Designing an antibody Fv against a Labrys DUF3253 domain-containing protein

Target, the DUF3253 domain-containing protein from Labrys: MVDKDILEQTALRLITALPVGKTLAPADIAQEIAGKASDQWGPLMQPLRRVAVRLAKEGRLVIYRKGQPADPDDFKGVYRLGPVRMD

Starting Fv, with the heavy and light chains each numbered sequentially: VH: EVQLVESGGDLVKPGGSLKLSCAASGFTVSDFWMSWVRQTPDKRLEWVATIDLDGGNTYYPDTVKGRFTISRDNAKNTLYLQMSSLKSEDTAMYYCTRGGDPKTSSTFFMEYWGQGTSVTVSS VL: NIMMTQSPSSLAVSAGEKVTMNCKSSQSDSYGGGSTKFLAWYQQKPGQSPKLLIYWVKKRASGVPDRFTGSGSGTDFTLTISSVQTEDLAVYYCHQAFVGSPWTFGGGTKLEIK

Predicted starting complex, target first:
């Protein structure tokens, strides 16, 4: 059972390390925590989505769909995560 | 009731310094994204500075970066803008703004604005 | 930086008429491809501070009447007032909060009521 704090800390750490203009797949965060075996990282994907939605609403990351920002209250399907940078 | 009250605007000479304050009530300043936006005499709006809800990140456009510093004092529930190396182009009405409630996906949109405080930079 | 261009710069209409005003963003190599859903409209009545009207391109802020409609995509955005009221006399600003780019406002559209 993975703590929500570890999901959050790992997400923000990996997003901060991204090259400029790049986004992060949620699976990369899950794999960072649980390793590359899909039966180990796969169960993290649903709780990670809930953490990502909360962080996006707080303005701590941005959820992307098809290369564009998505409203955390109104999106479906495959998504990526990016940093908040305004300068 | 949400209120934002700016103060500290003044007439200053080029090269001078000034510190603006924004007293917040009806909410806790550290729970929201807070910004400064200025309105120049020609009525254009310009974003000036933003601090995130934890205060871990601050953001500035190139026009003020290195000269202006946004900060807050949680004990006083007050937002600040420290301005230095002031130029005539900095003449404007300065508004304190609060981002939308994180629960409603409106953080990057300035939901509340104060009444403004006037800064004039003139020889 | 992303430049926001509003048109017309001003217009005057009679109460009850439909008004459409436009906001266009410049193309940019900025983070996220230059197109965003972080587009808002602000209303500034005479002698008042700006007030958030529309966010996420088309969502109305709390208390905003349904005669105000935001729309658009790509680089082209529109604010429509379906039946203008006398209290709608204001300057309307579009604003973008693109990730990886400084926030910028359009130059405003001044709406007057005949």
């Amino acid at each position: 059972m993975v703590d929500k704090d570890i999901l959050e800390q790992t997400a923000l750490r990996l997003i901060t390390a991204l090259p400029v203009g790049k986004t992060l797949a949620p699976a990369d965060i899950a794999q960072e925590i649980a390793g590359k075996a899909s039966d180990q990282w796969g169960p993290l994907m649903q709780p990670l989505r809930r953490v990502a939605v909360r962080l996006a609403k707080e303005g701590r990351l941005v959820i992307y769909r098809k290369g564009q920002p998505a409203d955390p209250d109104d999106f479906k399907g495959v998504y990526r995560l990016g940093p908040v940078r305004m300068d | 009731e949400v209120q934002l009250v700016e103060s500290g605007g003044d007439l200053v000479k080029p090269g001078g310094s000034l510190k603006l304050s924004c007293a917040a009530s009806g909410f806790t300043v550290s729970d929201f994204w807070m910004s400064w936006v200025r309105q120049t005499p020609d009525k254009r709006l310009e974003w000036v500075a933003t601090i995130d809800l934890d205060g871990g990140n601050t953001y500035y456009p190139d026009t003020v970066k290195g000269r202006f510093t946004i900060s807050r004092d949680n004990a006083k529930n007050t937002l600040y803008l420290q301005m230095s190396s002031l130029k005539s182009e900095d003449t404007a009405m300065y508004y304190c703004t609060r981002g939308g409630d994180p629960k409603t996906s409106s953080t990057f949109f300035m939901e509340y604005w104060g009444q403004g405080t006037s800064v004039t930079v003139s020889s | 930086n992303i430049m926001m261009t509003q048109s017309p710069s001003s217009l005057a209409v009679s109460a009850g008429e439909k008004v459409t005003m436009n906001c266009k963003s410049s193309q940019s190599d900025s983070y996220g491809g230059g197109s965003t859903k972080f587009l808002a409209w602000y209303q500034q009545k005479p002698g008042q501070s700006p007030k958030l009207l529309i966010y996420w391109v088309k969502k109305r802020a709390s208390g905003v009447p349904d005669r105000f409609t935001g729309s658009g995509s790509g680089t082209d955005f529109t604010l429509t007032i379906s039946s203008v009221q006398t209290e709608d006399l204001a300057v309307y600003y579009c604003h973008q909060a693109f990730v990886g780019s400084p926030w910028t406002f359009g130059g405003g559209t001044k709406l007057e009521i005949k």

All structures and binding outcomes here were computed, not measured.

1. Predicted affinity following heavy S105R, heavy T107I and light S35Y turned out much lower. In CDR-H3 of the parent (the best design so far), heavy Ser105 hydrogen-bonded to target Asp71 and Asp73, and heavy Thr107 to the backbone of target Lys57. Light Ser35 only grazed the target. The variant could not be placed reliably. Losing the heavy-chain hydroxyls was a plausible cause, though no substitution was tested alone.

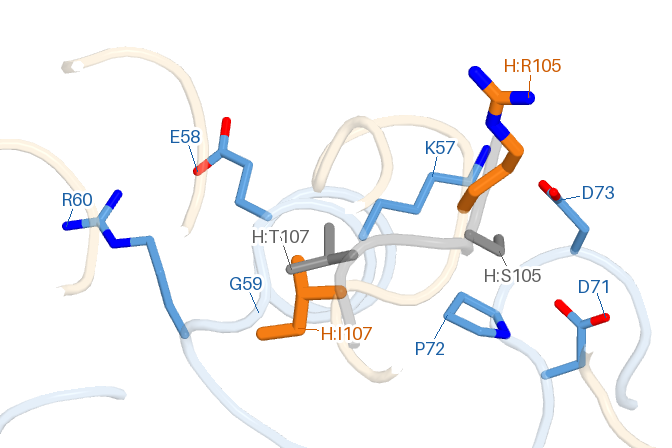
Heavy S105R and T107I laid onto the parent's pose near target Lys57, Asp71 and Asp73, with old side chains gray, new ones orange and target residues blue. Dashes in these pictures mark polar contacts in a single prediction; only those that persist from model to model count as bonds in the text.

2. Modelled binding of the target after heavy F108N deteriorated sharply. Heavy Phe108, in CDR-H3, had rested against target Gly59 and Val84, and with asparagine no dependable complex emerged. A small polar amide was probably a poor replacement for the ring on this nonpolar patch.

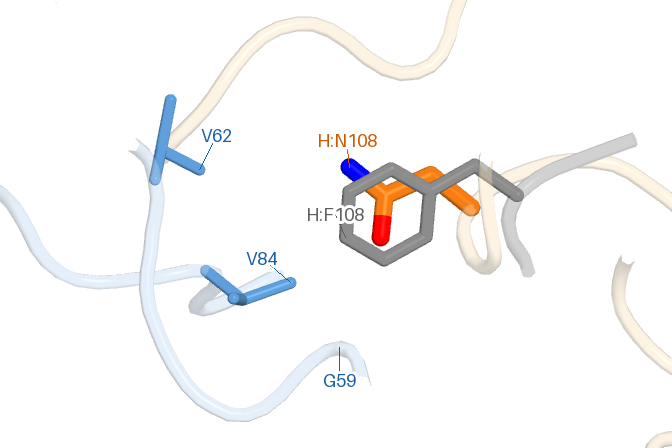
Heavy F108N with target Gly59, Val62 and Val84.

3. Binding-wise, the variant with heavy Y59Q, heavy P102Q and light P102T was predicted to be impaired. In CDR-H2, heavy Tyr59 had lain against target Met86 and Asp87, whereas glutamine met target Arg85 instead. Heavy Gln102 kept proline's contact with target Glu58 and added Lys57, while light Thr102 lost a faint touch on target Met86. Heavy Trp47 also lost that methionine, so poorer burial of its side chain may have hurt.

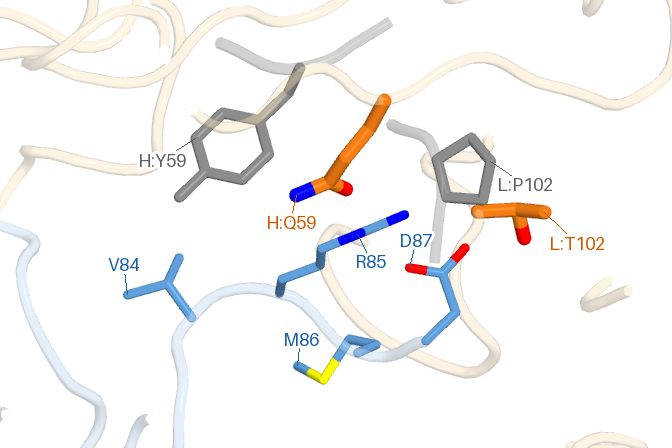
Heavy Y59Q and light P102T with target Val84, Arg85, Met86 and Asp87.

4. The model output for light K59N was weaker binding to the target. Light Lys59, in CDR-L2, had formed a salt bridge with target Asp71. The variant's position on the target was uncertain, but asparagine is shorter and uncharged, so loss of that charge pair was the likely cost.

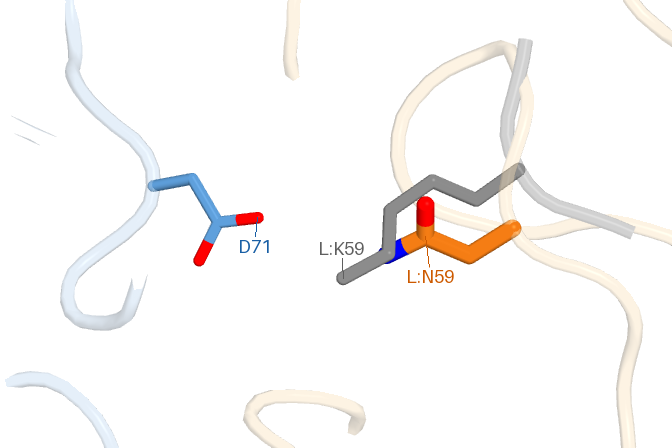
Light K59N with target Asp71.

5. The light S101G mutant was expected to bind the target more tightly than the parent. Light Ser101, in CDR-L3, had only brushed target Arg85 and Met86. Glycine made a main-chain hydrogen bond with the backbone of target Arg85, replacing the one from light Gly100. Heavy Lys65 gained a salt bridge to target Asp87 and light Val99 reached target Val84, although light Tyr31 lost its bond to target Lys22. Glycine's flexibility may have let the loop settle better. This variant became the parent.

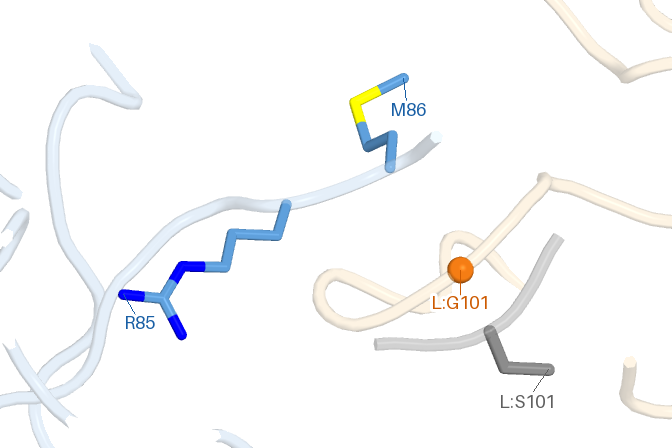
Light S101G with target Arg85 and Met86.

6. In the variant with heavy P102I and light V99W, predicted recognition of the target was much poorer. Light Val99 had touched target Val62 and Val84 and shared a backbone hydrogen bond with Arg85. Tryptophan lay along target Pro83 to Arg85 without that bond, and the light Gly101 bond and heavy Lys65 salt bridge vanished too. Heavy Ile102 made fuller contact with target Lys57 and Glu58 than proline had. The bulky indole may have displaced CDR-L3, but its effect was not isolated.

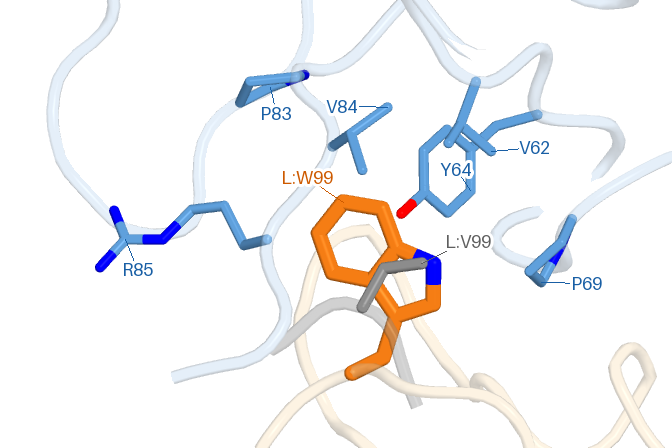
Light V99W, with the parent laid onto the variant's pose, near target Val62, Pro83, Val84 and Arg85.

7. Computed affinity following light T36N came out lower. Neither threonine nor asparagine at this CDR-L1 position held a consistent contact with the target. Elsewhere, light Trp56 gained target Pro72 and light Val99 lost target Val84. These indirect shifts did not clearly explain the result.

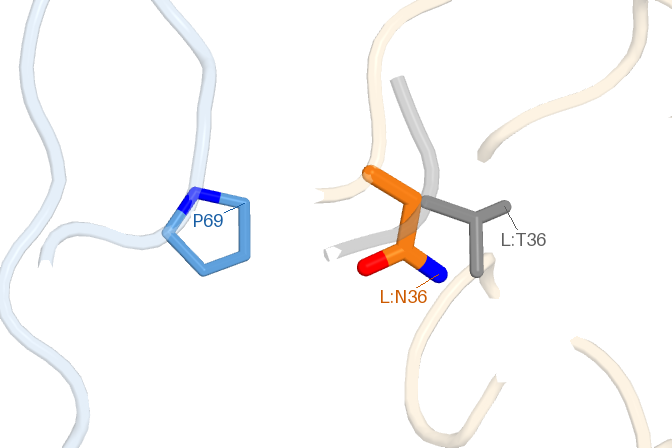
Light T36N with target Pro69.

8. Predicted binding of the target after heavy F108L and light P102L improved. Heavy Leu108 kept the contacts with target Gly59 and Val84, which, set beside the asparagine result, suggested that the site needed a hydrophobic group but not a ring. Light Leu102 gave up a marginal contact with target Met86. Heavy Trp33 moved its hydrogen bond from the backbone of target Glu58 to that of Gly59. Neither substitution could be credited alone, and both were carried forward.

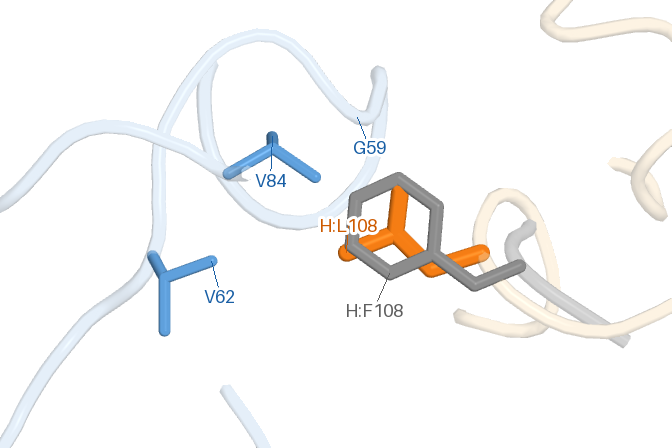
Heavy F108L with target Gly59, Val62 and Val84.

9. In terms of binding, light T36N on this new parent was a predicted improvement. Light Thr36 had just grazed target Gln68, whereas asparagine sat against both Gln68 and Pro69. The same substitution had found no stable partner in variant 7, so the intervening changes had perhaps brought this part of CDR-L1 within the amide's reach. It was kept.

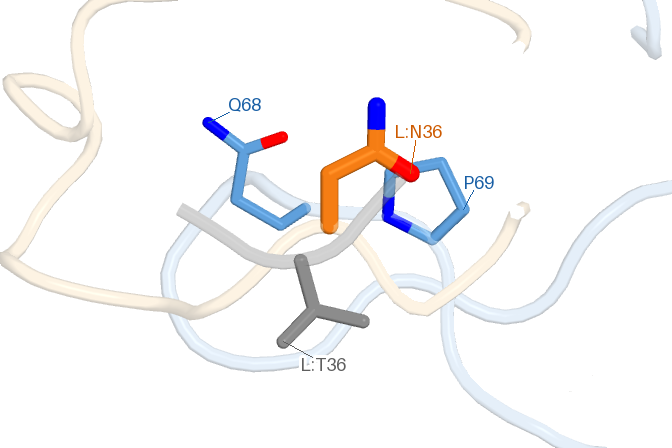
Light T36N with target Gln68 and Pro69.

10. For heavy W33M, heavy S105N and light G32Y, the model returned greatly impaired binding. Heavy Trp33, in CDR-H1, had bonded to the backbone of target Gly59 and leaned on Val84 and Arg85. Heavy Ser105 had bonded to target Lys57 and Asp73, while light Gly32 skimmed target Lys66. No trustworthy arrangement was found for the variant. Methionine lacks the indole's hydrogen-bond donor, but crowding by the other new side chains could also have contributed.

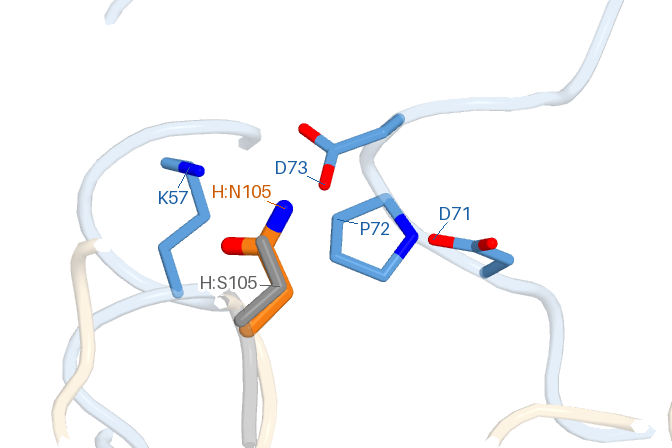
Heavy S105N laid onto the parent's pose near target Lys57, Asp71, Pro72 and Asp73.

11. The mutant with light S30G, Y31D and L102P was expected to hold the target more tightly than the parent. Light position 30 had no lasting contact before or after, and light Asp31 gave up tyrosine's contact with target Gly67. The restored light Pro102 again touched target Met86 faintly. The contacts did not account for the gain. This became the parent, retaining heavy Leu108 without light Leu102.

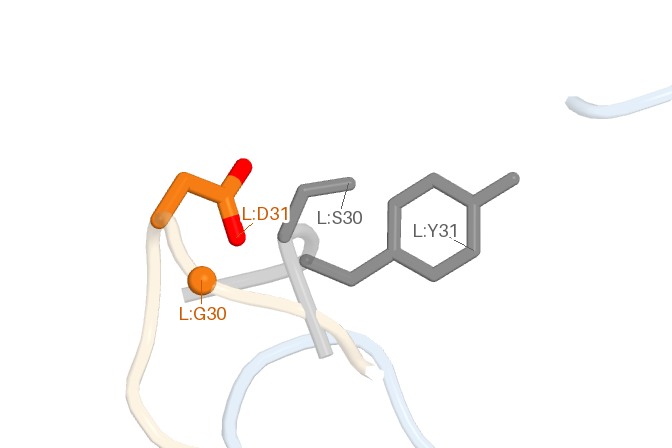
Light Y31D and S30G, with the parent laid onto the variant's pose and no target residue near enough to draw.

12. In the variant with heavy T107D, light G32D and light K59Y, modelled recognition of the target was far poorer. Heavy Thr107 had bonded to the backbone of target Lys57 and Gly59, light Lys59 had paired with target Asp71 and Asp73, and light Gly32 had scarcely met target Lys66. The new complex was too uncertain to read. Placing an acid beside target Glu58 and removing a positive charge from the target's aspartates could both have been unfavorable.

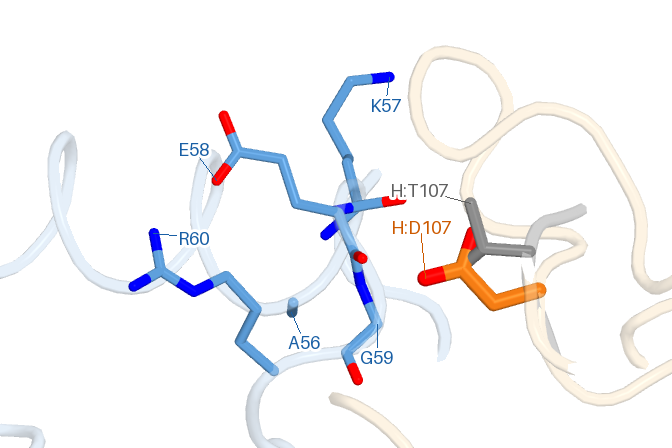
Heavy T107D laid onto the parent's pose near target Lys57, Glu58 and Gly59.

13. Predicted affinity following heavy S105P turned out far lower. The serine had hydrogen-bonded to target Lys57 and Asp73, and the proline variant found no convincing fit. Proline has neither a hydroxyl nor a backbone NH and restricts the main chain, so it may have both removed those bonds and distorted CDR-H3.

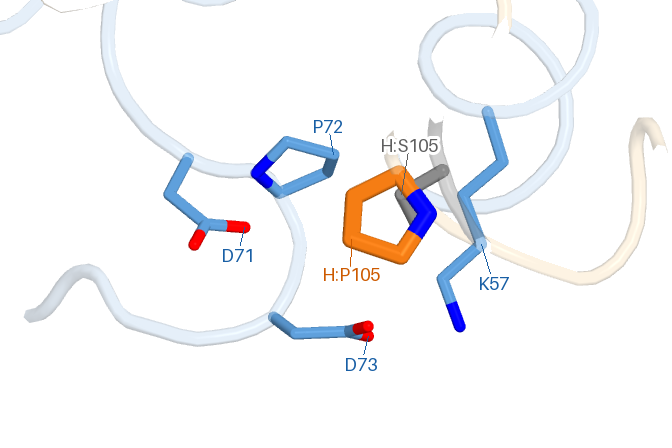
Heavy S105P with target Lys57, Asp71, Pro72 and Asp73.

14. Computed binding of the target after heavy T107S deteriorated. Serine kept the bond to the backbone of target Lys57 and the contact with Glu58, but not the bond to Gly59. Heavy Ser105 also lost its bond to target Lys57. A hydroxyl alone seemed insufficient, and threonine's methyl group probably helped orient it and steady the loop.

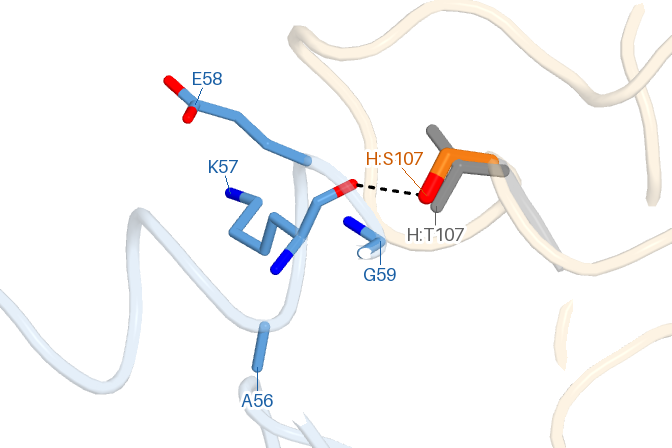
Heavy T107S with target Ala56, Lys57, Glu58 and Gly59.

15. Binding-wise, the variant with heavy P102K, light S35N and light W56Y was impaired in the prediction. Heavy Lys102 gained a salt bridge to target Glu58 but lost the bond from proline's backbone to target Lys57. In CDR-L2, the smaller light Tyr56 still covered target Asp71 and Pro72 but no longer Ala70. Light position 35 stayed peripheral, and light Asn36 lost target Gln68. The new charge pair apparently did not offset the combined losses.

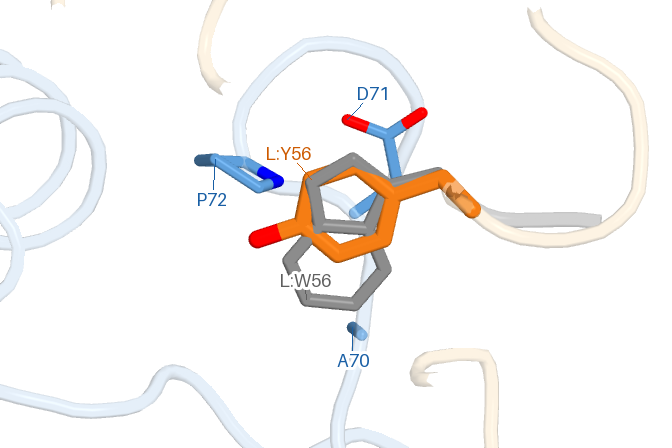
Light W56Y with target Ala70, Asp71 and Pro72.

16. The model output for light F38R was severely weakened binding. Light Phe38, in CDR-L1, had rested on target Pro69, a favorable pairing of aromatic and proline rings. The variant had no well-defined placement, and a flexible, charged arginine presumably could not supply the same flat nonpolar surface.

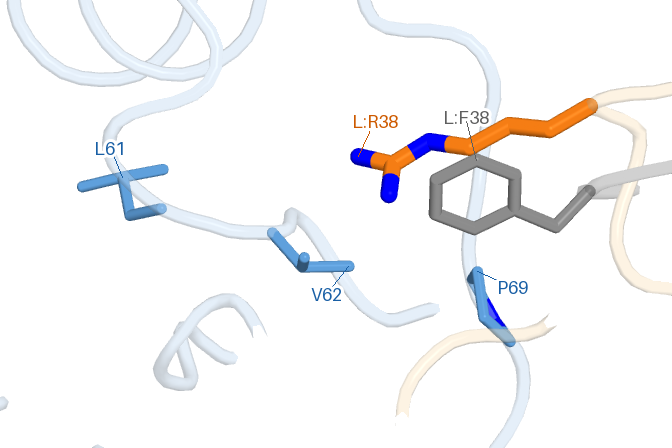
Light F38R with target Leu61, Val62 and Pro69.

The best design was variant 11, predicted to bind far better than the starting Fv. It carried heavy F108L and light S30G, Y31D, T36N and S101G.

Final sequence: VH: EVQLVESGGDLVKPGGSLKLSCAASGFTVSDFWMSWVRQTPDKRLEWVATIDLDGGNTYYPDTVKGRFTISRDNAKNTLYLQMSSLKSEDTAMYYCTRGGDPKTSSTLFMEYWGQGTSVTVSS VL: NIMMTQSPSSLAVSAGEKVTMNCKSSQSDGDGGGSNKFLAWYQQKPGQSPKLLIYWVKKRASGVPDRFTGSGSGTDFTLTISSVQTEDLAVYYCHQAFVGGPWTFGGGTKLEIK

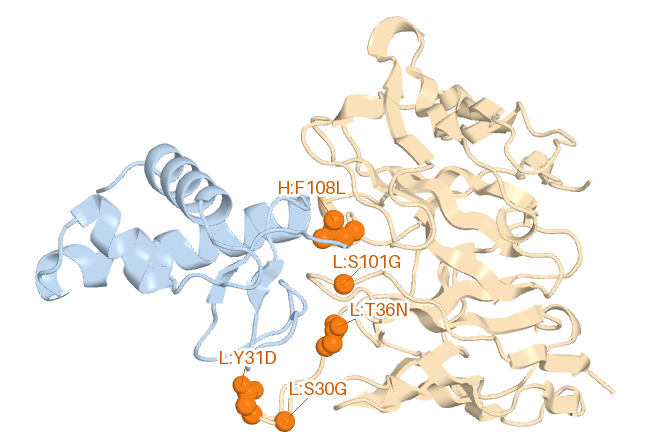
The whole final complex, with the target pale blue, the binder pale orange and side chains that differ from the start as orange spheres.

Along target Lys57 to Gly59, the predictions favored small hydrogen-bonding side chains in CDR-H3. Heavy Ser105 linked target Lys57 and Asp73, and heavy Thr107 engaged the target backbone, where even serine fell short. Next to them, heavy position 108 was best kept hydrophobic against target Gly59 and Val84, with heavy Trp33 adding a hydrogen bond and further packing.

Around target Met86, the favored designs kept an aromatic lining of heavy Trp33, Trp47 and Tyr59 and light Trp103. Nearby they had a compact light Val99 and glycines at light 100 and 101, where the CDR-L3 backbone met target Arg85. Along target Gln68 to Asp74, they used light Asn36, the rings of light Phe38 and Trp56 against target Pro69 and Pro72, and the positive charges of light Lys58 and Lys59 against the target's aspartates.

The predictions disfavored proline at heavy 105, asparagine at heavy 108, arginine at light 38 and loss of the charge at light 59. Bulk at light 99, an acid at heavy 107 and replacement of heavy Pro102 also looked risky, though each was seen only in combination. At the edge of the interface, the preference at light 36 depended on the rest of the binder, so a substitution there could merit a second test after the parent changed.